Biochemist: Which surface does this nanobody cover? The target is TonB from Chromatiaceae: MHAGTTPSKRTESRTEQTGVDRPARPIAGNPPPRYPRRARRQGVEGRVLIRVVVGADGRVGATTLIESSGHRLLDDAALRAVARWRFAPAWQAGRAVAAQLTVPVIFRLESG

The starting binder is: EVQLVESGGGLVQAGGSLRLSCAASGFTFSLANVYWYRQAPGKEREWVAAITVTGSTYYADSVKGRFTISRDNSKNTVYLQMNSLKPEDTAVYYCNVLVVRPSRPAKDYWGQGTQVTVSS

Structure prediction before any mutation:
């Protein structure tokens, strides 16, 4: 019943991952995006998805907005923050390699 | 508060299967990339699998073809289906997310772990 009946073929995942064995991952402690003052005042929320090319050294290369929040202020804040981030790099065959990762950035107005 | 709770561990004979679950509360995990790690006695914690917000999946070489990670956003739960289990898979399994929010440093959250024991 709860069979994880994902096709047993690993090829799809490896092809989509461009052959990496371990994905890149942002480090803890990266400086966060700032909630833009006007967006916060207007109650604007959303999710931004950014495709990030992470170098073998963990540095950010290209960034691409792949899903807009619908609000330019949130999108811009997310892109500016992610551009300065550091990552644990992806790994392939025991070596750090450049790879892409989709990074979600969430703007929610929370109590506190 | 963000909490992650793993379940589904247990004792199983080699060649058997287990399905681990990681349930999240205090945030919606559809908003984060989710990772599974494991730690065997006397060893360092090692990465096992990951699933991204877009559904892309990644596996450590040692588990490829045997483990499948999946996500059910309606239940706020991530699963790790483990087939063809081997004694070397014996470990405490942890799920993990890195949560990024405005005006706060990115923070790792870990569950308490679930024990998997594979007997030969």
């Amino acid at each position: 019943m709860h069979a994880g009946t994902t096709p047993s073929k690993r090829t799809e995942s490896r092809t989509e991952q461009t052959g990496v064995d371990r994905p890149a991952r942002p480090i803890a402690g990266n400086p966060p995006p700032r909630y833009p003052r006007r967006a916060r005042r207007q109650g604007v929320e959303g999710r931004v998805l950014i495709r990030v090319v992470v170098g073998a050294d963990g540095r950010v290369g290209a960034t691409t907005l792949i899903e807009s929040s619908g609000h330019r202020l949130l999108d811009d804040a997310a892109l500016r923050a992610v551009a300065r981030w550091r990552f644990a790099p992806a790994w392939q065959a025991g070596r750090a390699v450049a790879a892409q990762l989709t990074v979600p950035v969430i703007f929610r107005l929370e109590s506190g | 508060e963000v909490q992650l709770v793993e379940s589904g561990g247990g004792l199983v004979q080699a060649g058997g299967s287990l399905r681990l679950s990681c349930a999240a509360s205090g945030f919606t995990f559809s908003l984060a990339n989710v990772y599974w790690y494991r730690q065997a006695p006397g060893k360092e914690r090692e990465w096992v699998a990951a699933i991204t917000v877009t559904g892309s999946t990644y596996y450590a070489d040692s588990v490829k073809g045997r483990f499948t990670i999946s996500r059910d956003n309606s239940k706020n739960t991530v699963y790790l289906q483990m087939n063809s289990l081997k004694p070397e898979d014996t470990a405490v399994y942890y799920c993990n997310v890195l949560v990024v929010r405005p005006s706060r440093p990115a923070k790792d959250y870990w569950g308490q772990g679930t024990q998997v024991t594979v007997s030969s």

Structural biologist: It covers exposed strands and a proline-rich loop dotted with arginines. All structures and outcomes here are computed predictions, not experimental measurements. Numbering runs sequentially along each chain, without an antibody scheme.

Biochemist: What happens with the binder mutations Y35R and V97I?

Structural biologist: Y35 in CDR1 rests against TonB's R25, which V97 in CDR3 only grazes. This candidate scores far below the start, with no reliable binding pose. Placing arginine beside arginine may cause repulsion, though the mutations aren't tested separately.

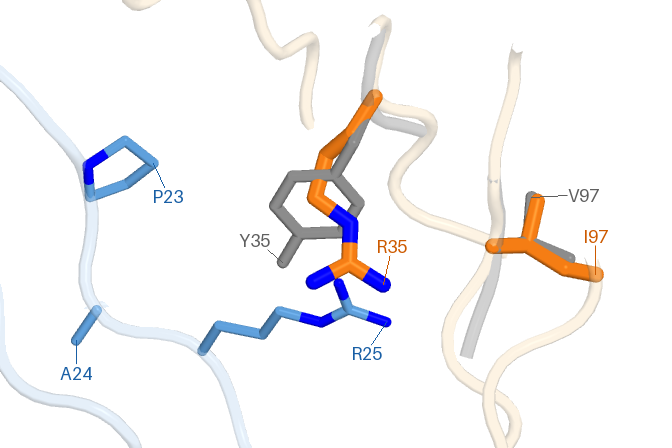
Y35R and V97I overlaid on the earlier pose near TonB's P23 and R25, with old side chains gray, new ones orange and target residues blue. Only one of the repeated predictions is pictured each time, with dashes for its possible hydrogen bonds; a bond that most other predictions lack is treated as absent in the text.

Biochemist: And Y35V with P105T?

Structural biologist: Besides replacing that tyrosine, this changes a CDR3 proline that brushes TonB's G29, N30 and P32. It falls far below the start, and its placement is uncertain. Valine may be too short, or the loop may need proline's stiffness.

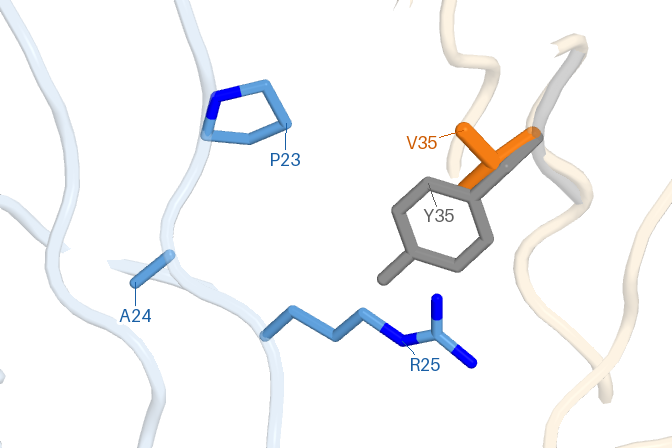
Y35V overlaid on the earlier pose near TonB's P23 and R25.

Biochemist: What about Y35F alone?

Structural biologist: That keeps the ring that lies against TonB's R25, removing only the hydroxyl. The score is far below the start, again without a dependable pose. The hydroxyl seems to matter, although the contacts don't reveal why.

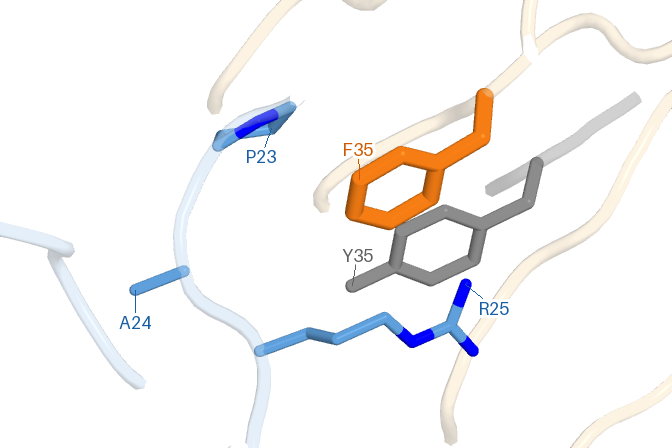
Y35F beside TonB's P23, A24 and R25.

Biochemist: How do T54F and Y58L fare in CDR2?

Structural biologist: T54 skims TonB's L49 and T102, while Y58 leans on its Q17 and P23. Together the mutations score below the start, and no convincing pose emerges. Added bulk at 54 or the missing ring at 58 could be responsible.

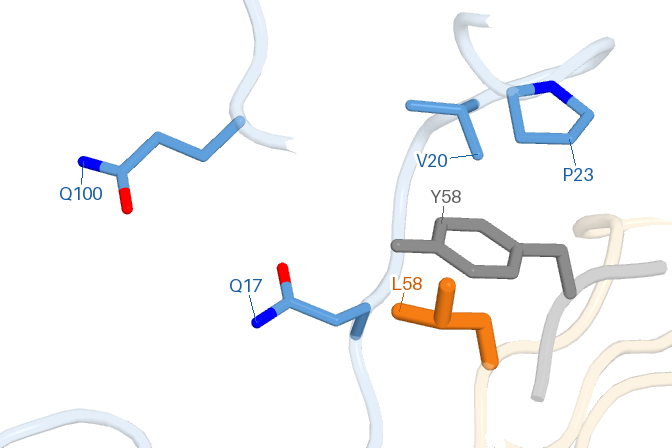
Y58L near TonB's Q17, V20 and P23.

Biochemist: What does L98G do?

Structural biologist: It removes a CDR3 side chain that sits against TonB's P26 and A28. The candidate lands far below the start and cannot be placed reliably. Glycine gives up hydrophobic contact and may also loosen the base of the loop.

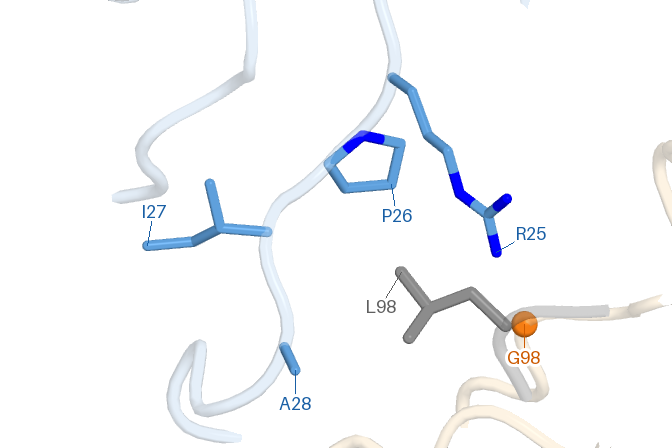
L98G beside TonB's P26 and A28.

Biochemist: Suppose it's L98A, together with S30Y?

Structural biologist: That shortens the same leucine and replaces a CDR1 serine whose backbone hydrogen-bonds to TonB's R47. It scores level with the start, which remains the working design. Y30 finds no lasting contact and A98 just grazes TonB's P26, but the binder's A106 gains a backbone bond to TonB's N30. Glycine's problem may therefore be flexibility more than lost bulk.

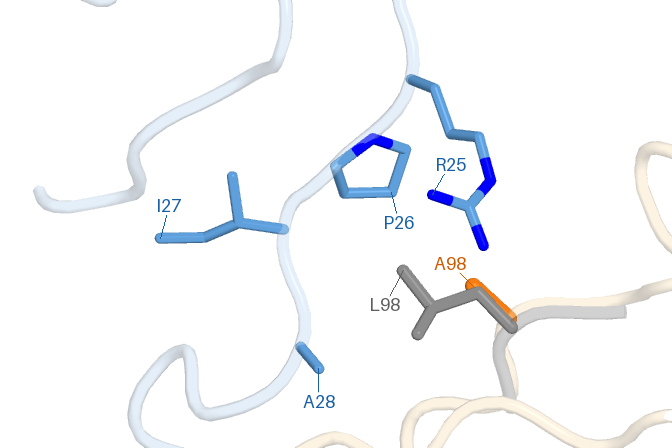
L98A near TonB's P26 and A28.

Biochemist: And N96Y?

Structural biologist: N96, at the base of CDR3, hydrogen-bonds to TonB's R25. Tyrosine there scores below the start and leaves the pose unresolved. A large ring probably cannot reproduce the short polar contact.

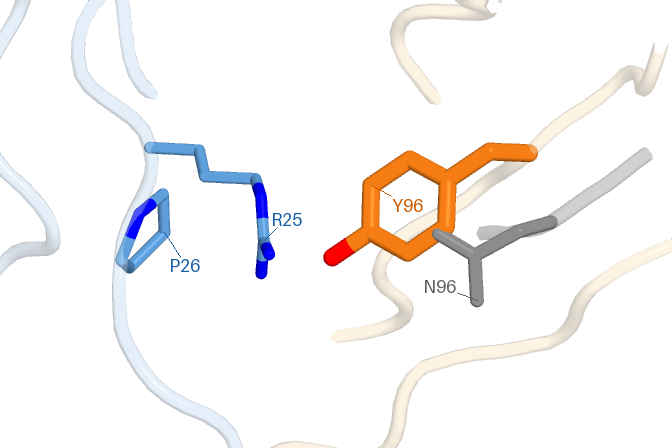
N96Y beside TonB's R25 and P26.

Biochemist: What comes of L31I with S103N?

Structural biologist: L31 in CDR1 touches TonB's I106, and S103 in CDR3 pairs backbones with TonB's P33. This candidate scores above the start and becomes the working design. Both contacts persist, and N103 adds a hydrogen bond to the backbone of TonB's Y35. The longer amide may secure the loop, though isoleucine could contribute too.

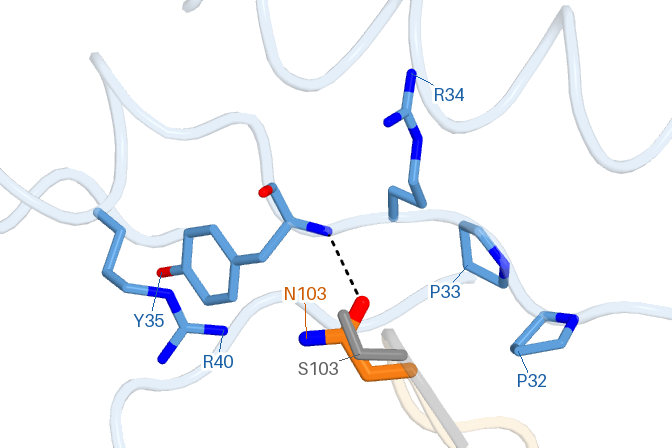
S103N near TonB's P33, R34 and Y35.

Biochemist: From there, how about Y35I and D108L?

Structural biologist: The binder's Y35 now contacts TonB's P23 and R25, and D108 in CDR3 forms a salt bridge with that arginine. The pair scores far below the working design, with no trustworthy pose. Given the earlier substitutions, I suspect the missing tyrosine, but D108L isn't isolated.

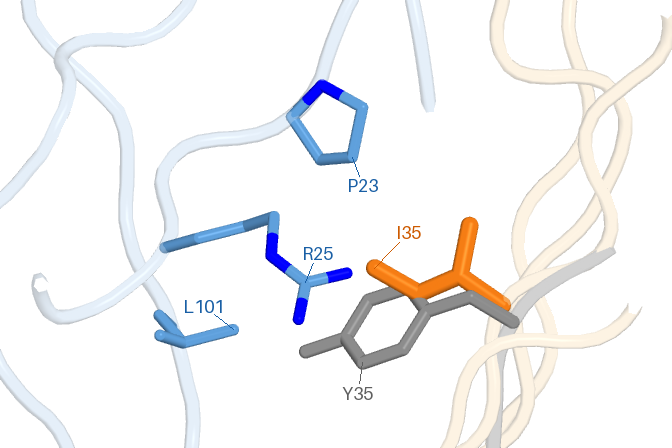
Y35I overlaid on the earlier pose near TonB's P23, R25 and L101.

Biochemist: What does A106F change?

Structural biologist: This CDR3 alanine makes only glancing contact with TonB's A28 and N30. Phenylalanine scores about even with the working design and isn't kept. Its ring spreads over TonB's A28, N30, P32 and W85, so there is room, but extra contact alone brings no predicted benefit.

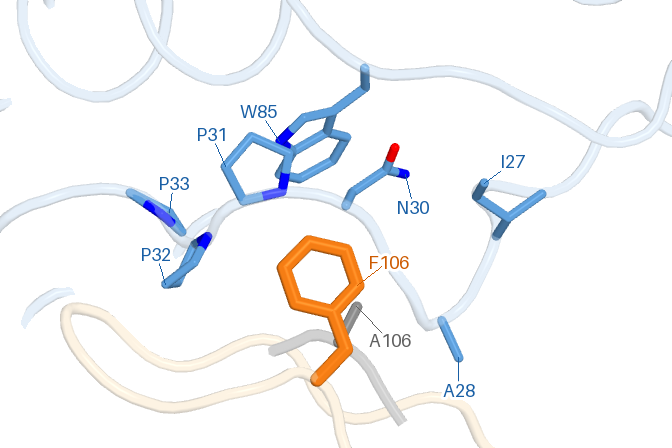
A106F among TonB's A28, N30, P32 and W85.

Biochemist: What about N33D, R104S and D108F together?

Structural biologist: N33 in CDR1 hydrogen-bonds to the backbone of TonB's T102. In CDR3, R104 and D108 form salt bridges with TonB's E110 and R25, respectively. The candidate scores far above the working design and replaces it.

The pose shifts. D33 keeps the backbone bond and also hydrogen-bonds to and nestles against T102 itself. F108 lies on TonB's R25 and P26, while S104 brushes its P32. The binder's I31 settles onto TonB's R47 and L49, and V53 moves from TonB's P104 to T102. The binder's S30 and Y35 let go of R47 and R25, respectively. Aromatic packing and a firmer polar anchor plausibly outweigh the exposed salt bridges, but no single mutation can take the credit.

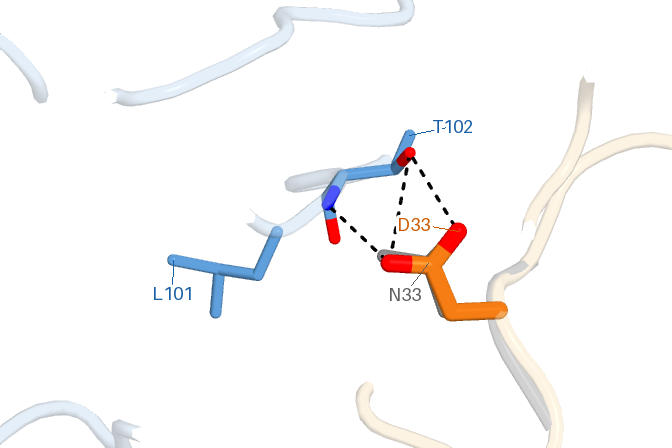
N33D beside TonB's L101 and T102, with the old binder overlaid on the new pose.

Biochemist: How does CDR3 take L98I, V100I and R101S?

Structural biologist: L98 contacts TonB's P26, and R101 skims its P32, P33 and I106. V100 sits among TonB's P33, W85, V103 and V105, pairing backbones with P104 and I106. The result is far below the working design. I98 and S101 keep similar contacts, but I100 loses V105 and the backbone pairing, and the binder's A106 leaves W85. Isoleucine may overfill the site at 100, though the other mutations could matter.

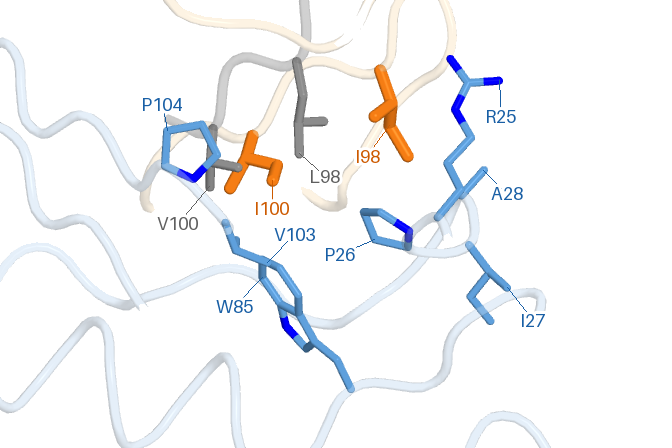
V100I and L98I near TonB's P26, W85, V103 and P104.

Biochemist: And V53Y in CDR2?

Structural biologist: V53 rests on TonB's T102. With tyrosine, the score drops far below the working design. The ring reaches TonB's L49 and I66 as well, and the binder's T28 meets TonB's R47. Those gains don't explain the drop; perhaps the bulk strains the fit.

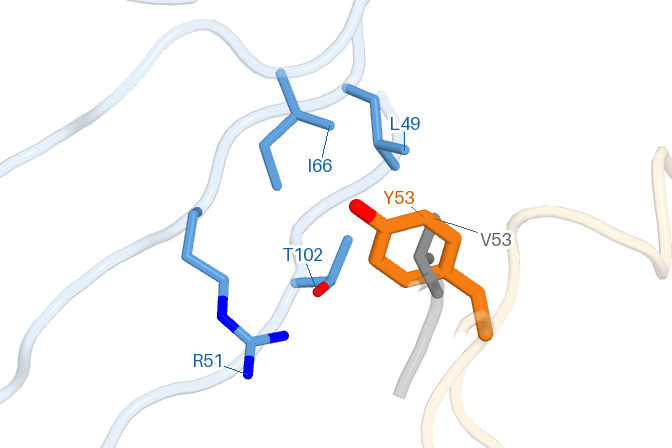
V53Y near TonB's L49, I66 and T102.

Biochemist: What follows from I31Q, D33S and P102A?

Structural biologist: I31 lies on TonB's R47 and L49, D33 grips its T102, and P102 in CDR3 contacts its Y35 and F107. This combination scores far below the working design. Q31 and A102 retain their partners, and A102 even gains a backbone bond to TonB's I106, but S33 hardly reaches T102. Losing that anchor is a likely cause, possibly alongside losing proline's rigidity.

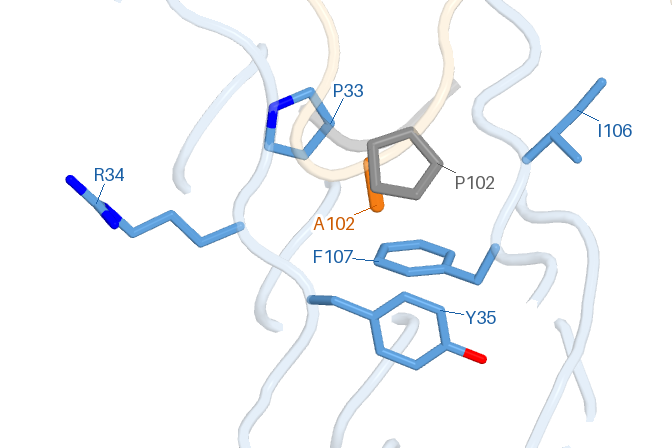
P102A beside TonB's Y35, I106 and F107.

Biochemist: What about S104G?

Structural biologist: That CDR3 serine only brushes TonB's P32. Glycine puts the candidate far below the working design. The light contact remains, while the binder's R101 comes near TonB's R108. Charge repulsion and a floppier loop could both contribute.

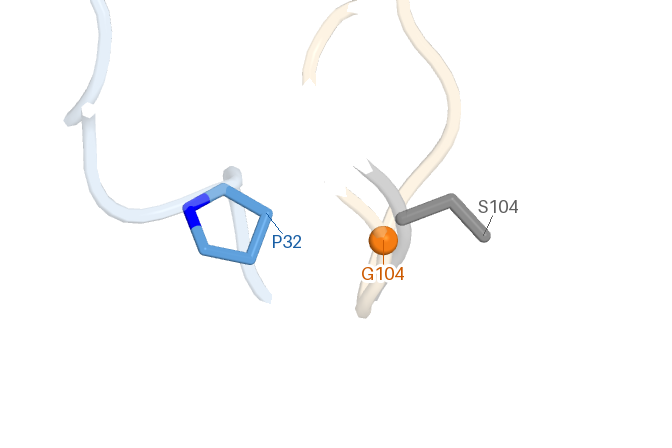
S104G beside TonB's P32.

Biochemist: And F29L in CDR1?

Structural biologist: F29 has no persistent contact with TonB. Leucine scores above the working design and is carried forward. It makes no steady contact either, but the binder's framework A60 now meets TonB's D21, while its A106 leaves TonB's W85. Any effect is presumably indirect, perhaps through how CDR1 folds against the nanobody's core.

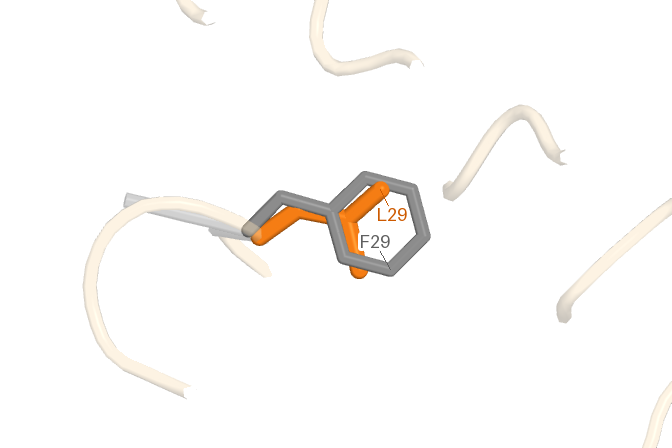
F29L, with no target residue close enough to be drawn.

Biochemist: How do D33W, V100I and S104A turn out?

Structural biologist: They alter the anchor on TonB's T102, the valine paired with its strand, and the serine near its P32. The candidate comes in far below the working design, in a shifted pose. W33 lies on TonB's L101 and P104 without the hydrogen bonds, I100 retains only W85, and A104 still grazes P32. Bulk at 33 and 100 probably displaces the binder from both anchoring sites.

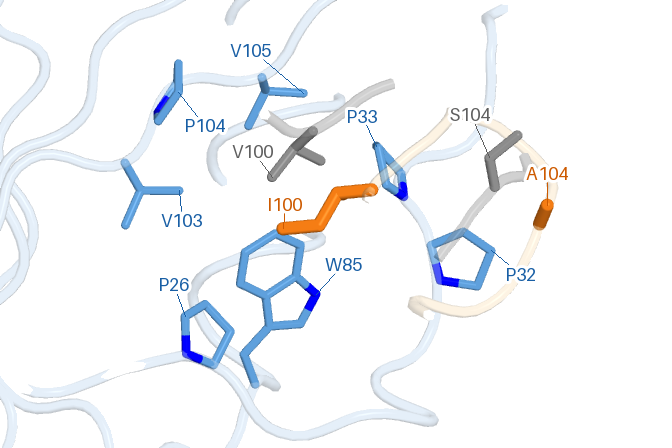
V100I and S104A near TonB's P32, W85 and V103.

Biochemist: What if I31L restores the original leucine?

Structural biologist: I31 sits against TonB's R47 and L49. The reversal scores below the working design. Leucine keeps those partners, but the framework's A60 loses TonB's D21, and D61 loses hydrogen bonds to TonB's D21 and Q92. Isoleucine's branching may help set the angle of the whole binder.

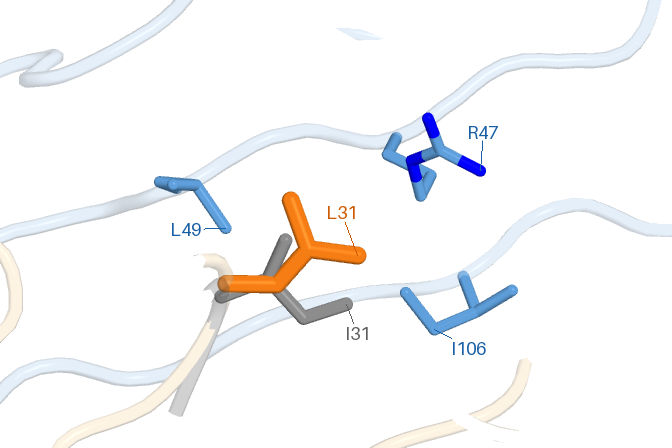
I31L near TonB's R47, L49 and I106.

Biochemist: And D33N with V100F?

Structural biologist: D33 holds TonB's T102, and V100 fits beside its W85 while pairing with the strand. The score is far below the working design. The pose moves, N33 keeps only the bond to T102's backbone, and F100 contacts TonB's P26 and W85 without strand pairing. Again, a larger residue at 100 seems to push the backbones apart, though the lost charge at 33 may contribute.

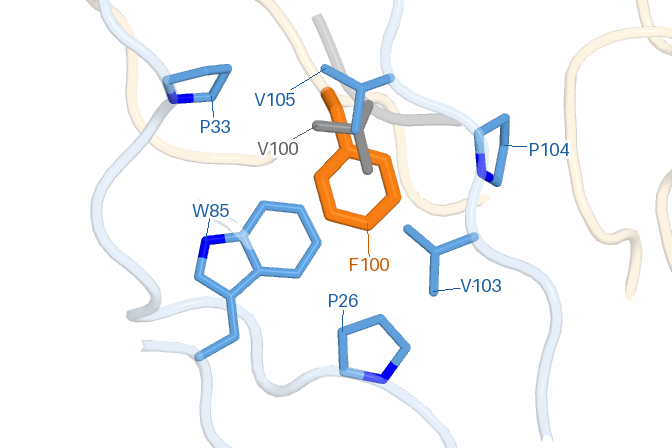
V100F near TonB's P26, W85 and V103.

Biochemist: Which design comes out best overall?

Structural biologist: The one carrying F29L, L31I, N33D, S103N, R104S and D108F. It scores far above the start, with a confidently predicted interface: EVQLVESGGGLVQAGGSLRLSCAASGFTLSIADVYWYRQAPGKEREWVAAITVTGSTYYADSVKGRFTISRDNSKNTVYLQMNSLKPEDTAVYYCNVLVVRPNSPAKFYWGQGTQVTVSS

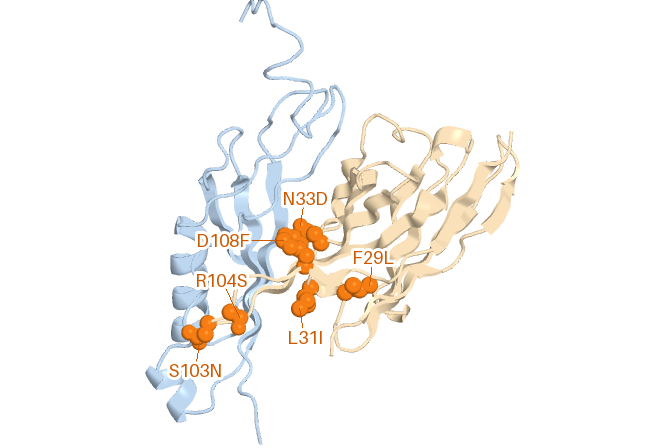
The final complex, with TonB pale blue, the binder pale orange and side chains that differ from the start as orange spheres.

Biochemist: So what does this target want from a binder?

Structural biologist: The predictions favor a CDR3 that pairs backbones with TonB's P104 and I106, with a compact valine at binder position 100. Around it, they favor proline at 102 against TonB's Y35 and F107, asparagine at 103 bonding to TonB's backbone, and leucine at 98 and phenylalanine at 108 on the R25 and P26 patch.

In CDR1, they favor aspartate at 33 for TonB's T102, isoleucine at 31 for its R47 and L49, tyrosine at 35 beside its P23, and leucine at the noncontacting position 29. The framework's W47, A60 and D61 cover TonB's loop around D21. Several of these preferences rest on combined mutations, so they are less certain individually.

The predictions argue against replacing the binder's Y35, enlarging 53, 96 or 100, and putting glycine at 98 or 104. Preserving backbone pairing and loop shape appears to matter more than adding contact surface.